Working through a computed binder against a helical phage protein, one candidate at a time

The surface covered here is a helical face of a phage protein from Romboutsia. Leucines, an alanine and two tyrosines form a greasy strip, with lysine, arginine, aspartate and glutamate around it. The binder is an 89-residue minibinder that lays its second and third helices against that face. Nothing below was measured: the structures are computed, and each outcome reflects how a structure prediction model scored that variant's interface.

Target sequence: MLEKLSQIRKDAYLEYLALSYRLRDDRNMFAEDKERLKKQAYKKYKDLEEEIDEIEFAIEMEELHNSRPVDVQI

Starting binder: SSKLEKKIEELEKALEKIDKATDKAKSKADFSKIADLLFDAAEAMQEIEDEFDENDDDAIYDEVEEAAEMLEDALYNFFDKRGKYQANN

Modelled complex:
Amino acid sequence: MLEKLSQIRKDAYLEYLALSYRLRDDRNMFAEDKERLKKQAYKKYKDLEEEIDEIEFAIEMEELHNSRPVDVQI
Amino acid sequence: SSKLEKKIEELEKALEKIDKATDKAKSKADFSKIADLLFDAAEAMQEIEDEFDENDDDAIYDEVEEAAEMLEDALYNFFDKRGKYQANN
Repeated sequence: MLEKLSQIRKDAYLEYLALSYRLRDDRNMFAEDKERLKKQAYKKYKDLEEEIDEIEFAIEMEELHNSRPVDVQI
Repeated sequence: SSKLEKKIEELEKALEKIDKATDKAKSKADFSKIADLLFDAAEAMQEIEDEFDENDDDAIYDEVEEAAEMLEDALYNFFDKRGKYQANN
């Protein structure tokens, strides 16, 4: 799951980059529409990055719990 | 700037390999590997652009621009070929 999600995240970044190149050369679209489309594509990439970070953090926490005594007192 | 020129040359070599692989890609796994290489190339391009902006080296401006154009072309080729593959598979 994490590897597949990482591939989808990389693909989303490449799509954002290709869109940015295309919009840079477009002479017919308003700047507001260009910015909106780029923000939407970039947000898709960032949302995937955040999801991956959350999964990685959960894995790290599970590993810590498995490696620590349950009865540790502060 | 000699260090930056080497980074540009390495990126351009990588992009040439990426284009050749894209032209020959015949499977989902091929396109996934190419996407990974393109992602790495995009990161390398960003590093080159950042170093170019910091050093303000006009002598290599044309080289930086050429590398960016190669990345743009490689992105378009990748999505074109993958799109055609997906439509037929």

In the starting model, the binder's Asp36, Leu38 and Phe39 on helix 2 met the target around Gln7, Lys10, Tyr13 and Leu14. On helix 3, Glu72, Leu75, Tyr76, Phe79 and Arg82 covered the stretch from Asp11 to Arg24. That design was the first reference, and each candidate was compared with the reference of its moment.

The first candidate was Ser32Pro/Phe39Gln/Phe78Ile. Ser32 only grazed the target's Gln7, Phe39 lay against Lys10 and Tyr13, and Phe78 had no steady contact. Given these changes, the model would expect binding that is greatly diminished, so the reference stayed. It could not settle on a placement for the variant, so there are no new contacts to read. Polar Gln39 probably suits Tyr13 less well than an aromatic ring.

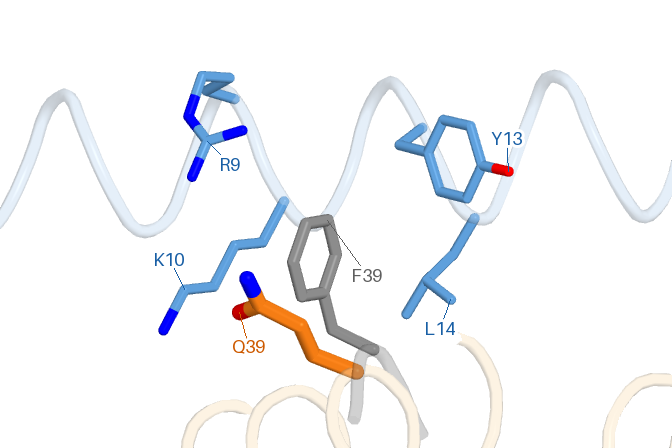
Phe39Gln, with the old side chain gray, the new one orange and the target's Arg9, Lys10, Tyr13 and Leu14 blue, the variant laid onto the earlier pose. In every panel, a dashed line is a polar contact in that particular model; the text goes by what most predictions agree on, which may be fewer bonds.

Next came Asp36Pro/Phe79Met. Asp36 hydrogen-bonded to the target's Gln7 and formed a salt bridge with Lys10, while Phe79 sat on Leu14, Glu15 and Ala18. The pair is predicted to be a large loss for binding, and the reference was kept. Again the model gave no trustworthy pose. Proline has no charge to offer Lys10, which may be part of the problem.

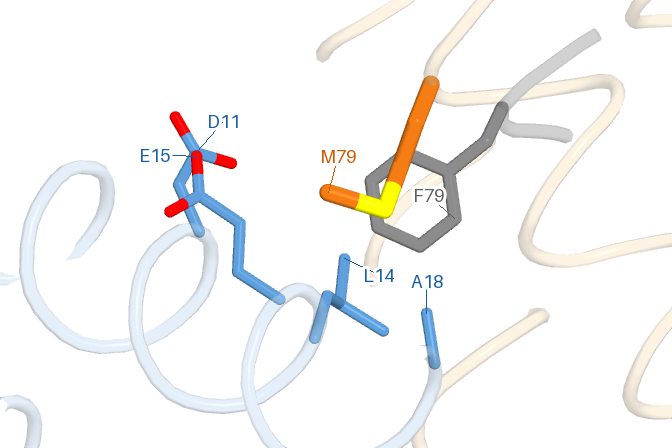
Phe79Met beside the target's Asp11, Leu14, Glu15 and Ala18.

The third candidate, Glu72Asp/Leu75Gln, stayed on helix 3. Glu72 touched the target's Tyr21 and paired with Arg24, though it was also near the like-charged Asp25. Leu75 was buried against Leu14, Leu17 and Tyr21. The model suggests that this pair leaves affinity for the target much lower than before, so the reference did not move. The docking was too uncertain to show contacts. Asp72 keeps the negative charge, but Gln75 puts a polar group among leucines, a plausible weakness.

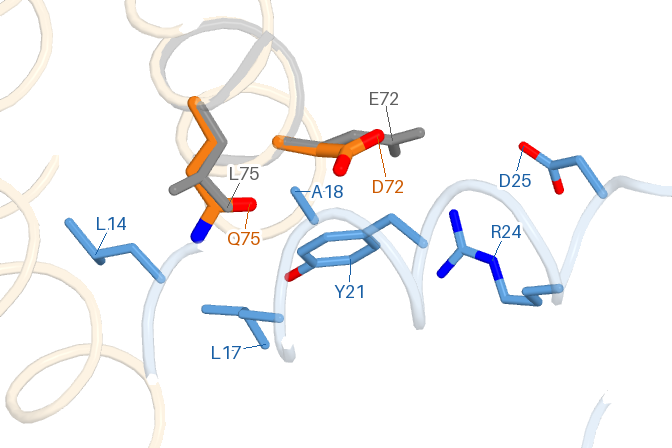
Leu75Gln and Glu72Asp near the target's Leu14, Leu17, Ala18, Tyr21, Arg24 and Asp25, laid onto the earlier pose.

Then Ala42Leu/Leu71His/Leu75Phe was tried on the same reference. Ala42 lightly touched the target's Tyr13 and Leu17, Leu71 brushed Tyr21, and Leu75 filled the leucine strip as before. Ala42Leu/Leu71His/Leu75Phe against the target: strongly unfavorable, as predicted, and not carried forward. No reliable arrangement came out. The added bulk at 42 and 75 may have crowded a close-fitting surface.

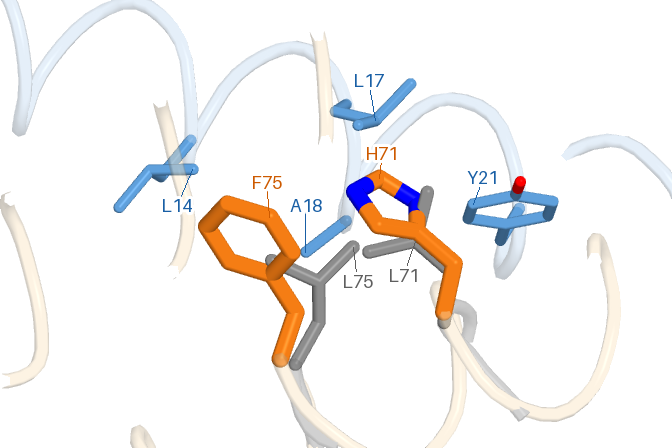
Leu75Phe and Leu71His near the target's Leu14, Leu17, Ala18 and Tyr21, laid onto the earlier pose.

Phe39Met/Phe79Leu replaced two aromatics with smaller greasy residues. Phe39 rested on the target's Lys10 and Tyr13, and Phe79 on Leu14, Glu15 and Ala18. If we introduce both, what the model leads us to expect is looser binding, a plain loss, and the reference stayed. This time there was a pose to read. Met39 touched Tyr13 and Leu14 but no longer Lys10, and Leu79 kept only Glu15. Elsewhere the binder's Glu72 lost Arg24 and its Leu75 lost Tyr21, while the binder's own Glu49 picked up Arg24. The smaller side chains probably cover less of the target.

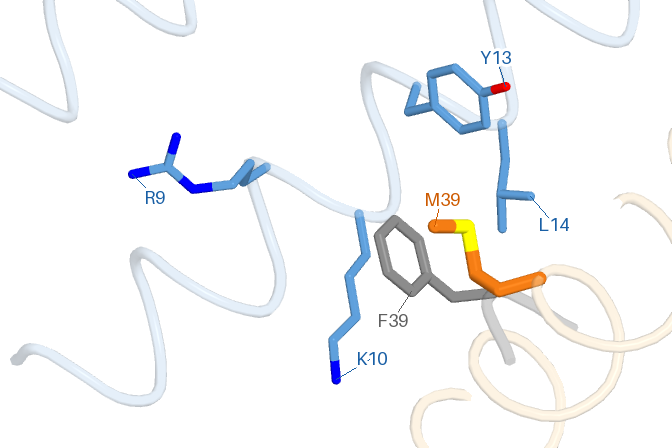
Phe39Met beside the target's Arg9, Lys10, Tyr13 and Leu14.

The next candidate was Leu71Val/Phe79Asp/Arg82His. Leu71 brushed the target's Tyr21, Phe79 covered Leu14, Glu15 and Ala18, and Arg82 paired with Asp11. When introduced into this binder, the three changes are predicted to impair binding severely, so they were dropped. The model found no dependable pose. Asp79 would bring a negative charge to a greasy patch beside Glu15, a likely poor match.

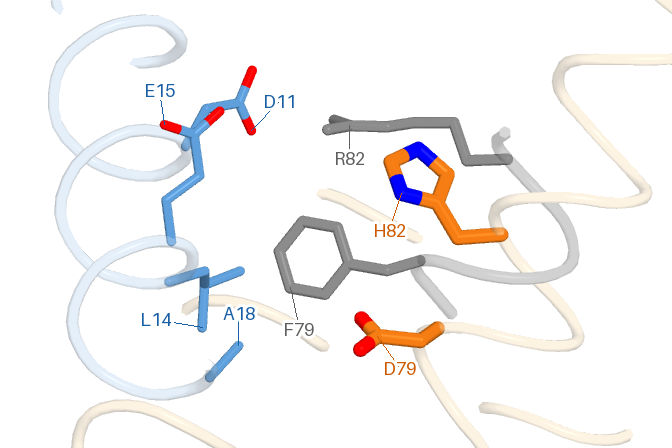
Phe79Asp and Arg82His near the target's Asp11, Leu14, Glu15 and Ala18.

Ala42Glu/Leu75Ala/Tyr76Arg followed. Ala42 and Leu75 had the contacts already described, and the side chain of Tyr76 hydrogen-bonded to the target's backbone at Arg22. Given these changes, the model would expect binding that is far weaker, and the reference held. How the variant would sit was left unresolved. Ala75 is probably too small to fill the space against Leu14, Leu17 and Tyr21.

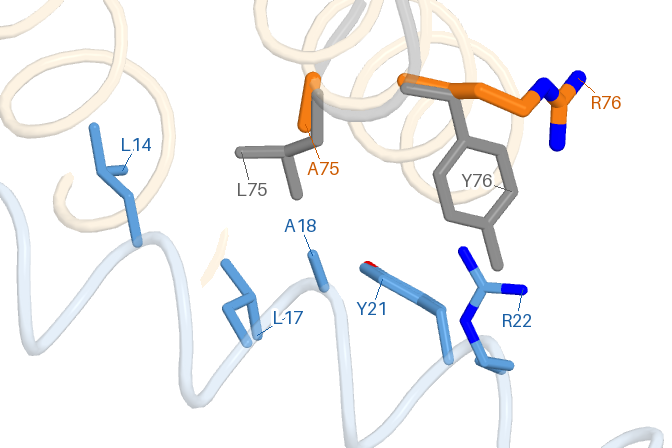
Leu75Ala and Tyr76Arg near the target's Leu14, Leu17, Ala18, Tyr21 and Arg22, laid onto the earlier pose.

Ser32Ile/Asp36Gln/Leu75Asn touched both helices. Ser32 sat at the edge near the target's Gln7, Asp36 held Gln7 and Lys10, and Leu75 held the leucine strip. The trio is predicted to be a heavy loss for binding, and the reference was unchanged. No contacts could be assigned with confidence. Gln36 is polar but uncharged, so it could not replace the salt bridge to Lys10.

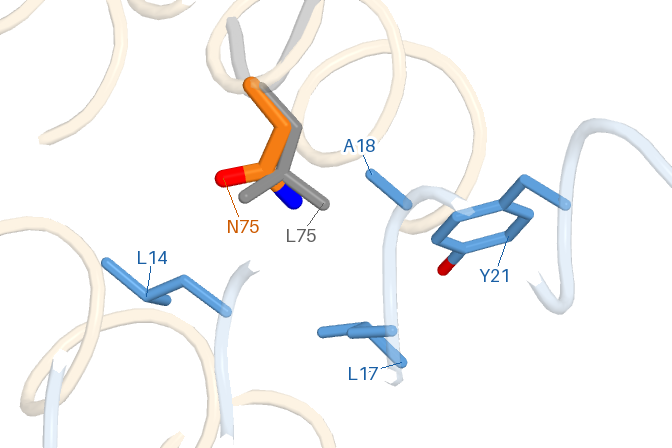
Leu75Asn near the target's Leu14, Leu17, Ala18 and Tyr21, laid onto the earlier pose.

Glu72Arg/Leu75Pro came next. Glu72 paired with the target's Arg24 while sitting near Asp25, and Leu75 was in its usual place. The model suggests that this pair leaves affinity for the target far lower than before, so it was set aside. It offered no firm pose. Proline generally disrupts the middle of a helix, which may matter here, but the two changes can't be separated.

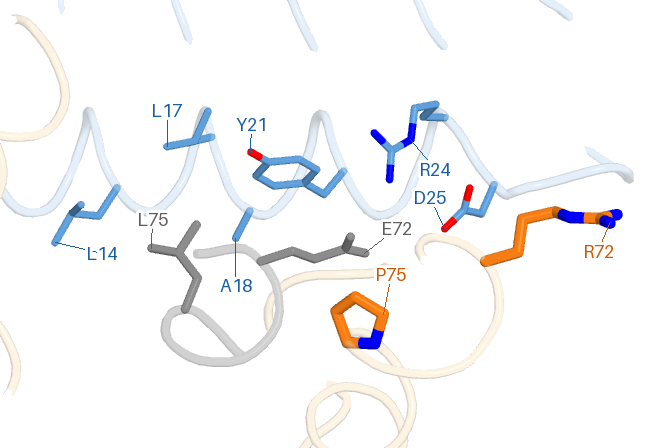
Leu75Pro and Glu72Arg near the target's Leu14, Leu17, Ala18, Tyr21, Arg24 and Asp25, laid onto the earlier pose.

The candidate after that was Phe39Tyr/Ala68Ser/Glu72Lys. Phe39 lay on the target's Lys10 and Tyr13, Ala68 only grazed Tyr21, and Glu72 touched Tyr21 and paired with Arg24. Phe39Tyr/Ala68Ser/Glu72Lys against the target: favorable by prediction, a clear improvement, and it became the new reference. Tyr39 kept both of Phe39's contacts. Ser68 hydrogen-bonded to Tyr21 through both backbone and side chain. Lys72 stayed on Tyr21 and paired with Asp25, while the binder's Glu69 took up Arg24. The likely benefit is that both target charges now had an opposite partner, though the three changes share the credit.

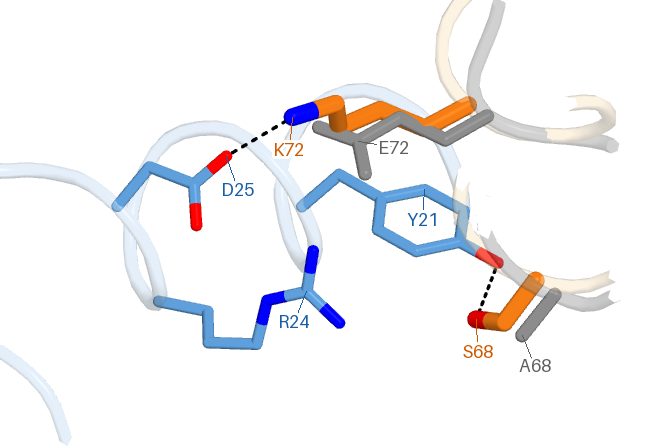
Glu72Lys and Ala68Ser beside the target's Tyr21, Arg24 and Asp25.

From the new reference, Ser32Ile/Ala35Lys was tried. Ser32 was still marginal near the target's Gln7, and Ala35 had only a slight contact with Leu14. If we introduce the two, what the model leads us to expect is tighter binding, a clear gain, and they were carried forward. Ile32 was as marginal as Ser32. Lys35 reached across Gln7, Asp11 and Leu14, with a hydrogen bond to Gln7 and a salt bridge to Asp11. A positive charge facing Asp11 is the probable reason, though Ile32 was never tested apart from it.

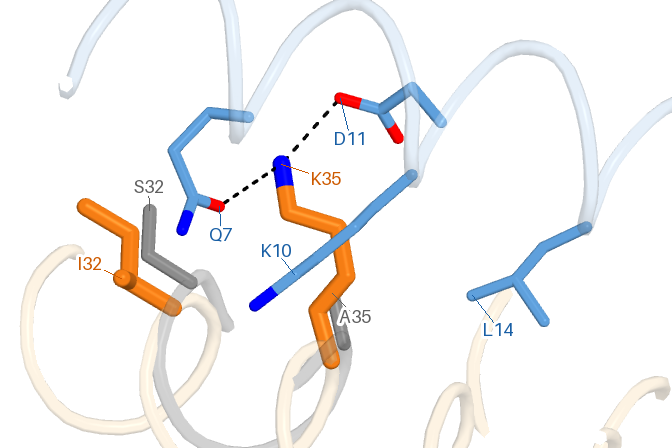
Ala35Lys and Ser32Ile beside the target's Gln7, Lys10, Asp11 and Leu14.

Asp36Asn/Leu71Pro/Leu75Met was set against that design. Asp36 still held the target's Gln7 and Lys10, Leu71 now rested firmly on Tyr21, and Leu75 covered Leu14, Leu17, Ala18 and Tyr21. When introduced into this binder, the three changes are predicted to impair binding badly, so the reference stayed. Met75 kept all of Leu75's contacts, and Asn36 hydrogen-bonded to Gln7 and Lys10 but lost the salt bridge. Pro71 hardly met Tyr21, and Ser68 lost its side-chain hydrogen bond there. The missing charge pair may contribute, but the contacts don't fully explain so large a drop.

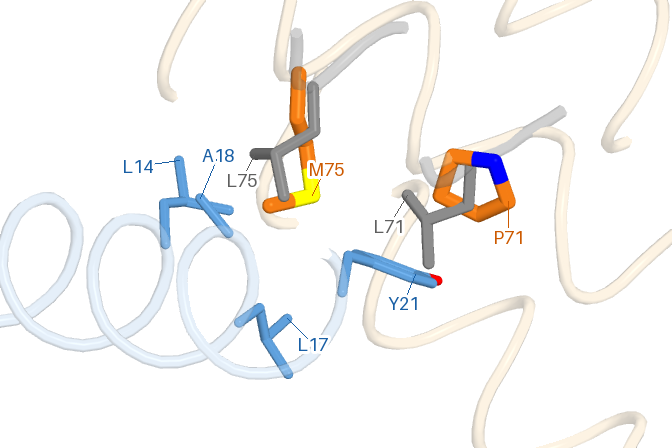
Leu75Met and Leu71Pro beside the target's Leu14, Leu17, Ala18 and Tyr21.

Asp36Tyr/Leu71Met/Arg82Leu changed the same Asp36 and Leu71, plus Arg82, which paired with the target's Asp11. Given these changes, the model would expect binding that is much diminished, and they were rejected. Tyr36 held on to Gln7 but not Lys10, Met71 stayed on Tyr21, and Leu82 had no steady partner. Lys35 lost Gln7, and Tyr39 moved from Tyr13 to Asp11 and Leu14. Losing two salt bridges at once is the likeliest cause.

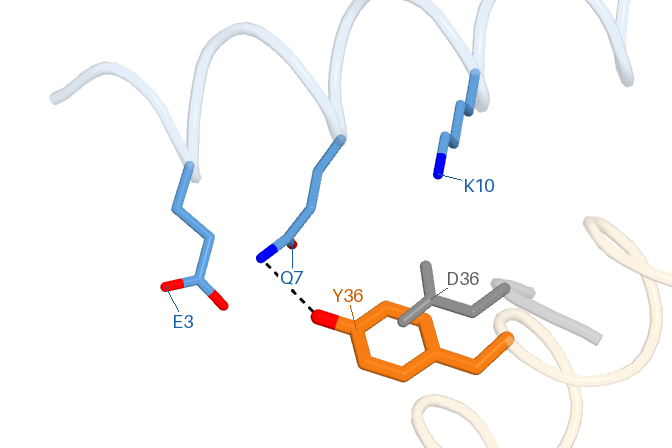
Asp36Tyr beside the target's Glu3, Gln7 and Lys10.

Next was Leu38Trp/Leu71Trp/Lys72Met. Leu38 sat on the target's Leu14, Leu71 on Tyr21, and Lys72 on Tyr21 with its salt bridge to Asp25. The trio is predicted to be a severe loss for binding, so the reference remained. The model could not place it convincingly. Two large tryptophans may simply not fit where leucines did.

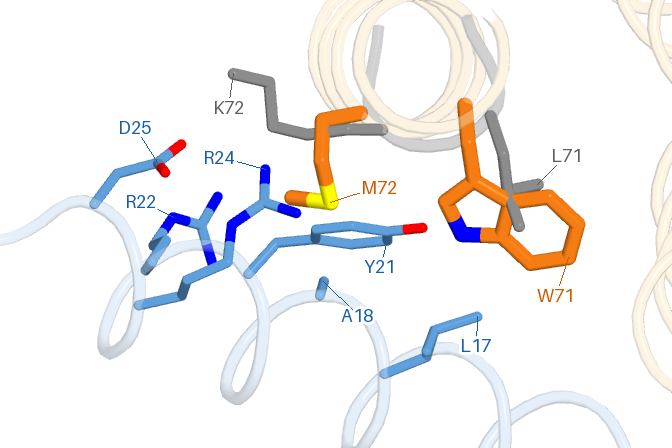
Leu71Trp and Lys72Met near the target's Leu17, Ala18, Tyr21, Arg22, Arg24 and Asp25, laid onto the earlier pose.

Glu65Lys/Lys72Trp/Phe79Trp was tried on the same design. Glu65 had no steady contact, Lys72 paired with the target's Asp25, and Phe79 covered Leu14, Glu15 and Ala18. The model suggests that these changes leave affinity for the target far lower than before, and none was kept. Its pose was too doubtful to interpret. Trp72 is aromatic but uncharged, so it would give up the pairing with Asp25.

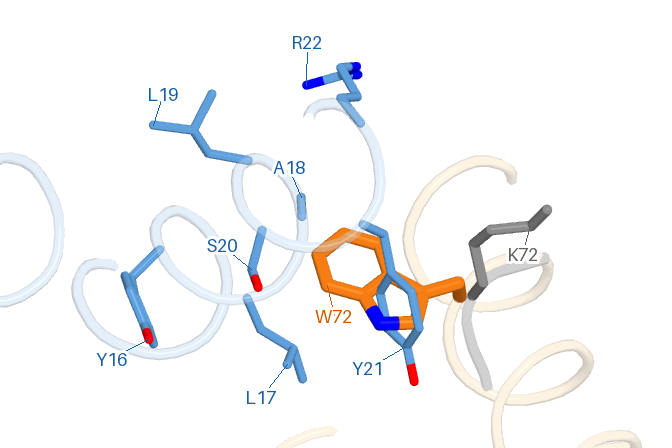
Lys72Trp near the target's Tyr16 to Arg22, laid onto the earlier pose.

Ala42Gly/Glu43Lys moved to the middle of helix 2. Ala42 lightly touched the target's Tyr13, Leu14 and Leu17, and Glu43 had no steady contact. Ala42Gly/Glu43Lys against the target: favorable, in the model's estimate, by a clear margin, and it became the reference. Gly42 hydrogen-bonded to Tyr13 through its backbone, and Lys43 lay on Tyr13 and hydrogen-bonded to Tyr45. Tyr39 also reached Arg9 and Tyr45, while Tyr76 lost its bond at Arg22. The new polar contacts with the two tyrosines probably outweigh that loss, but the pair was not split.

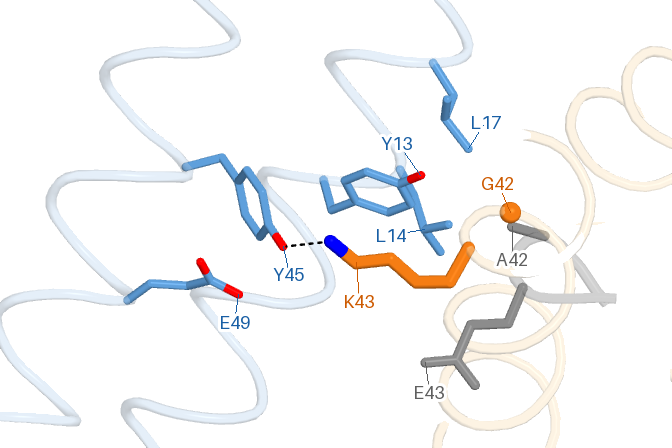
Ala42Gly and Glu43Lys beside the target's Tyr13, Leu14, Leu17, Tyr45 and Glu49.

That last reference is the overall best, predicted to bind far better than the starting design, with a confidently modelled interface. Whether it binds in reality is unknown.

Final binder: SSKLEKKIEELEKALEKIDKATDKAKSKADFIKIKDLLYDAGKAMQEIEDEFDENDDDAIYDEVEEASEMLKDALYNFFDKRGKYQANN

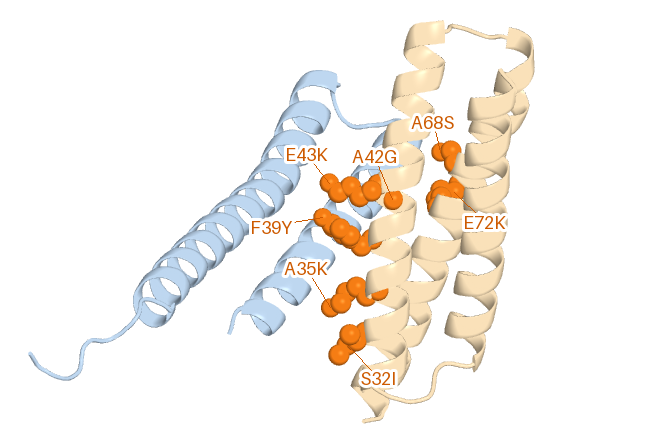
The whole final complex, target pale blue and binder pale orange, with the side chains that differ from the start as orange spheres.

What does this target want from a binder? The predictions favor a greasy core on helix 3, with Leu75 against Leu14, Leu17, Ala18 and Tyr21, and Phe79 against Leu14, Glu15 and Ala18. Every replacement tried at either position came in a losing combination, whether polar, smaller, larger or, at 75, proline. None was tested alone, so that is a strong hint, not proof. Leu71 against Tyr21 has a similar record.

Around that core, they favor matched charges: Asp36 for Lys10, Lys35 and Arg82 for Asp11, Glu69 for Arg24 and Lys72 for Asp25. Position 39 favors an aromatic, with Tyr in the best design, and position 42 favors something very small. Ser68 and Lys43 add polar contacts to Tyr21 and to Tyr13 and Tyr45. The things to avoid are proline within these helices, polar groups facing the leucines, extra bulk in the core, and uncharged replacements where a salt bridge already stands.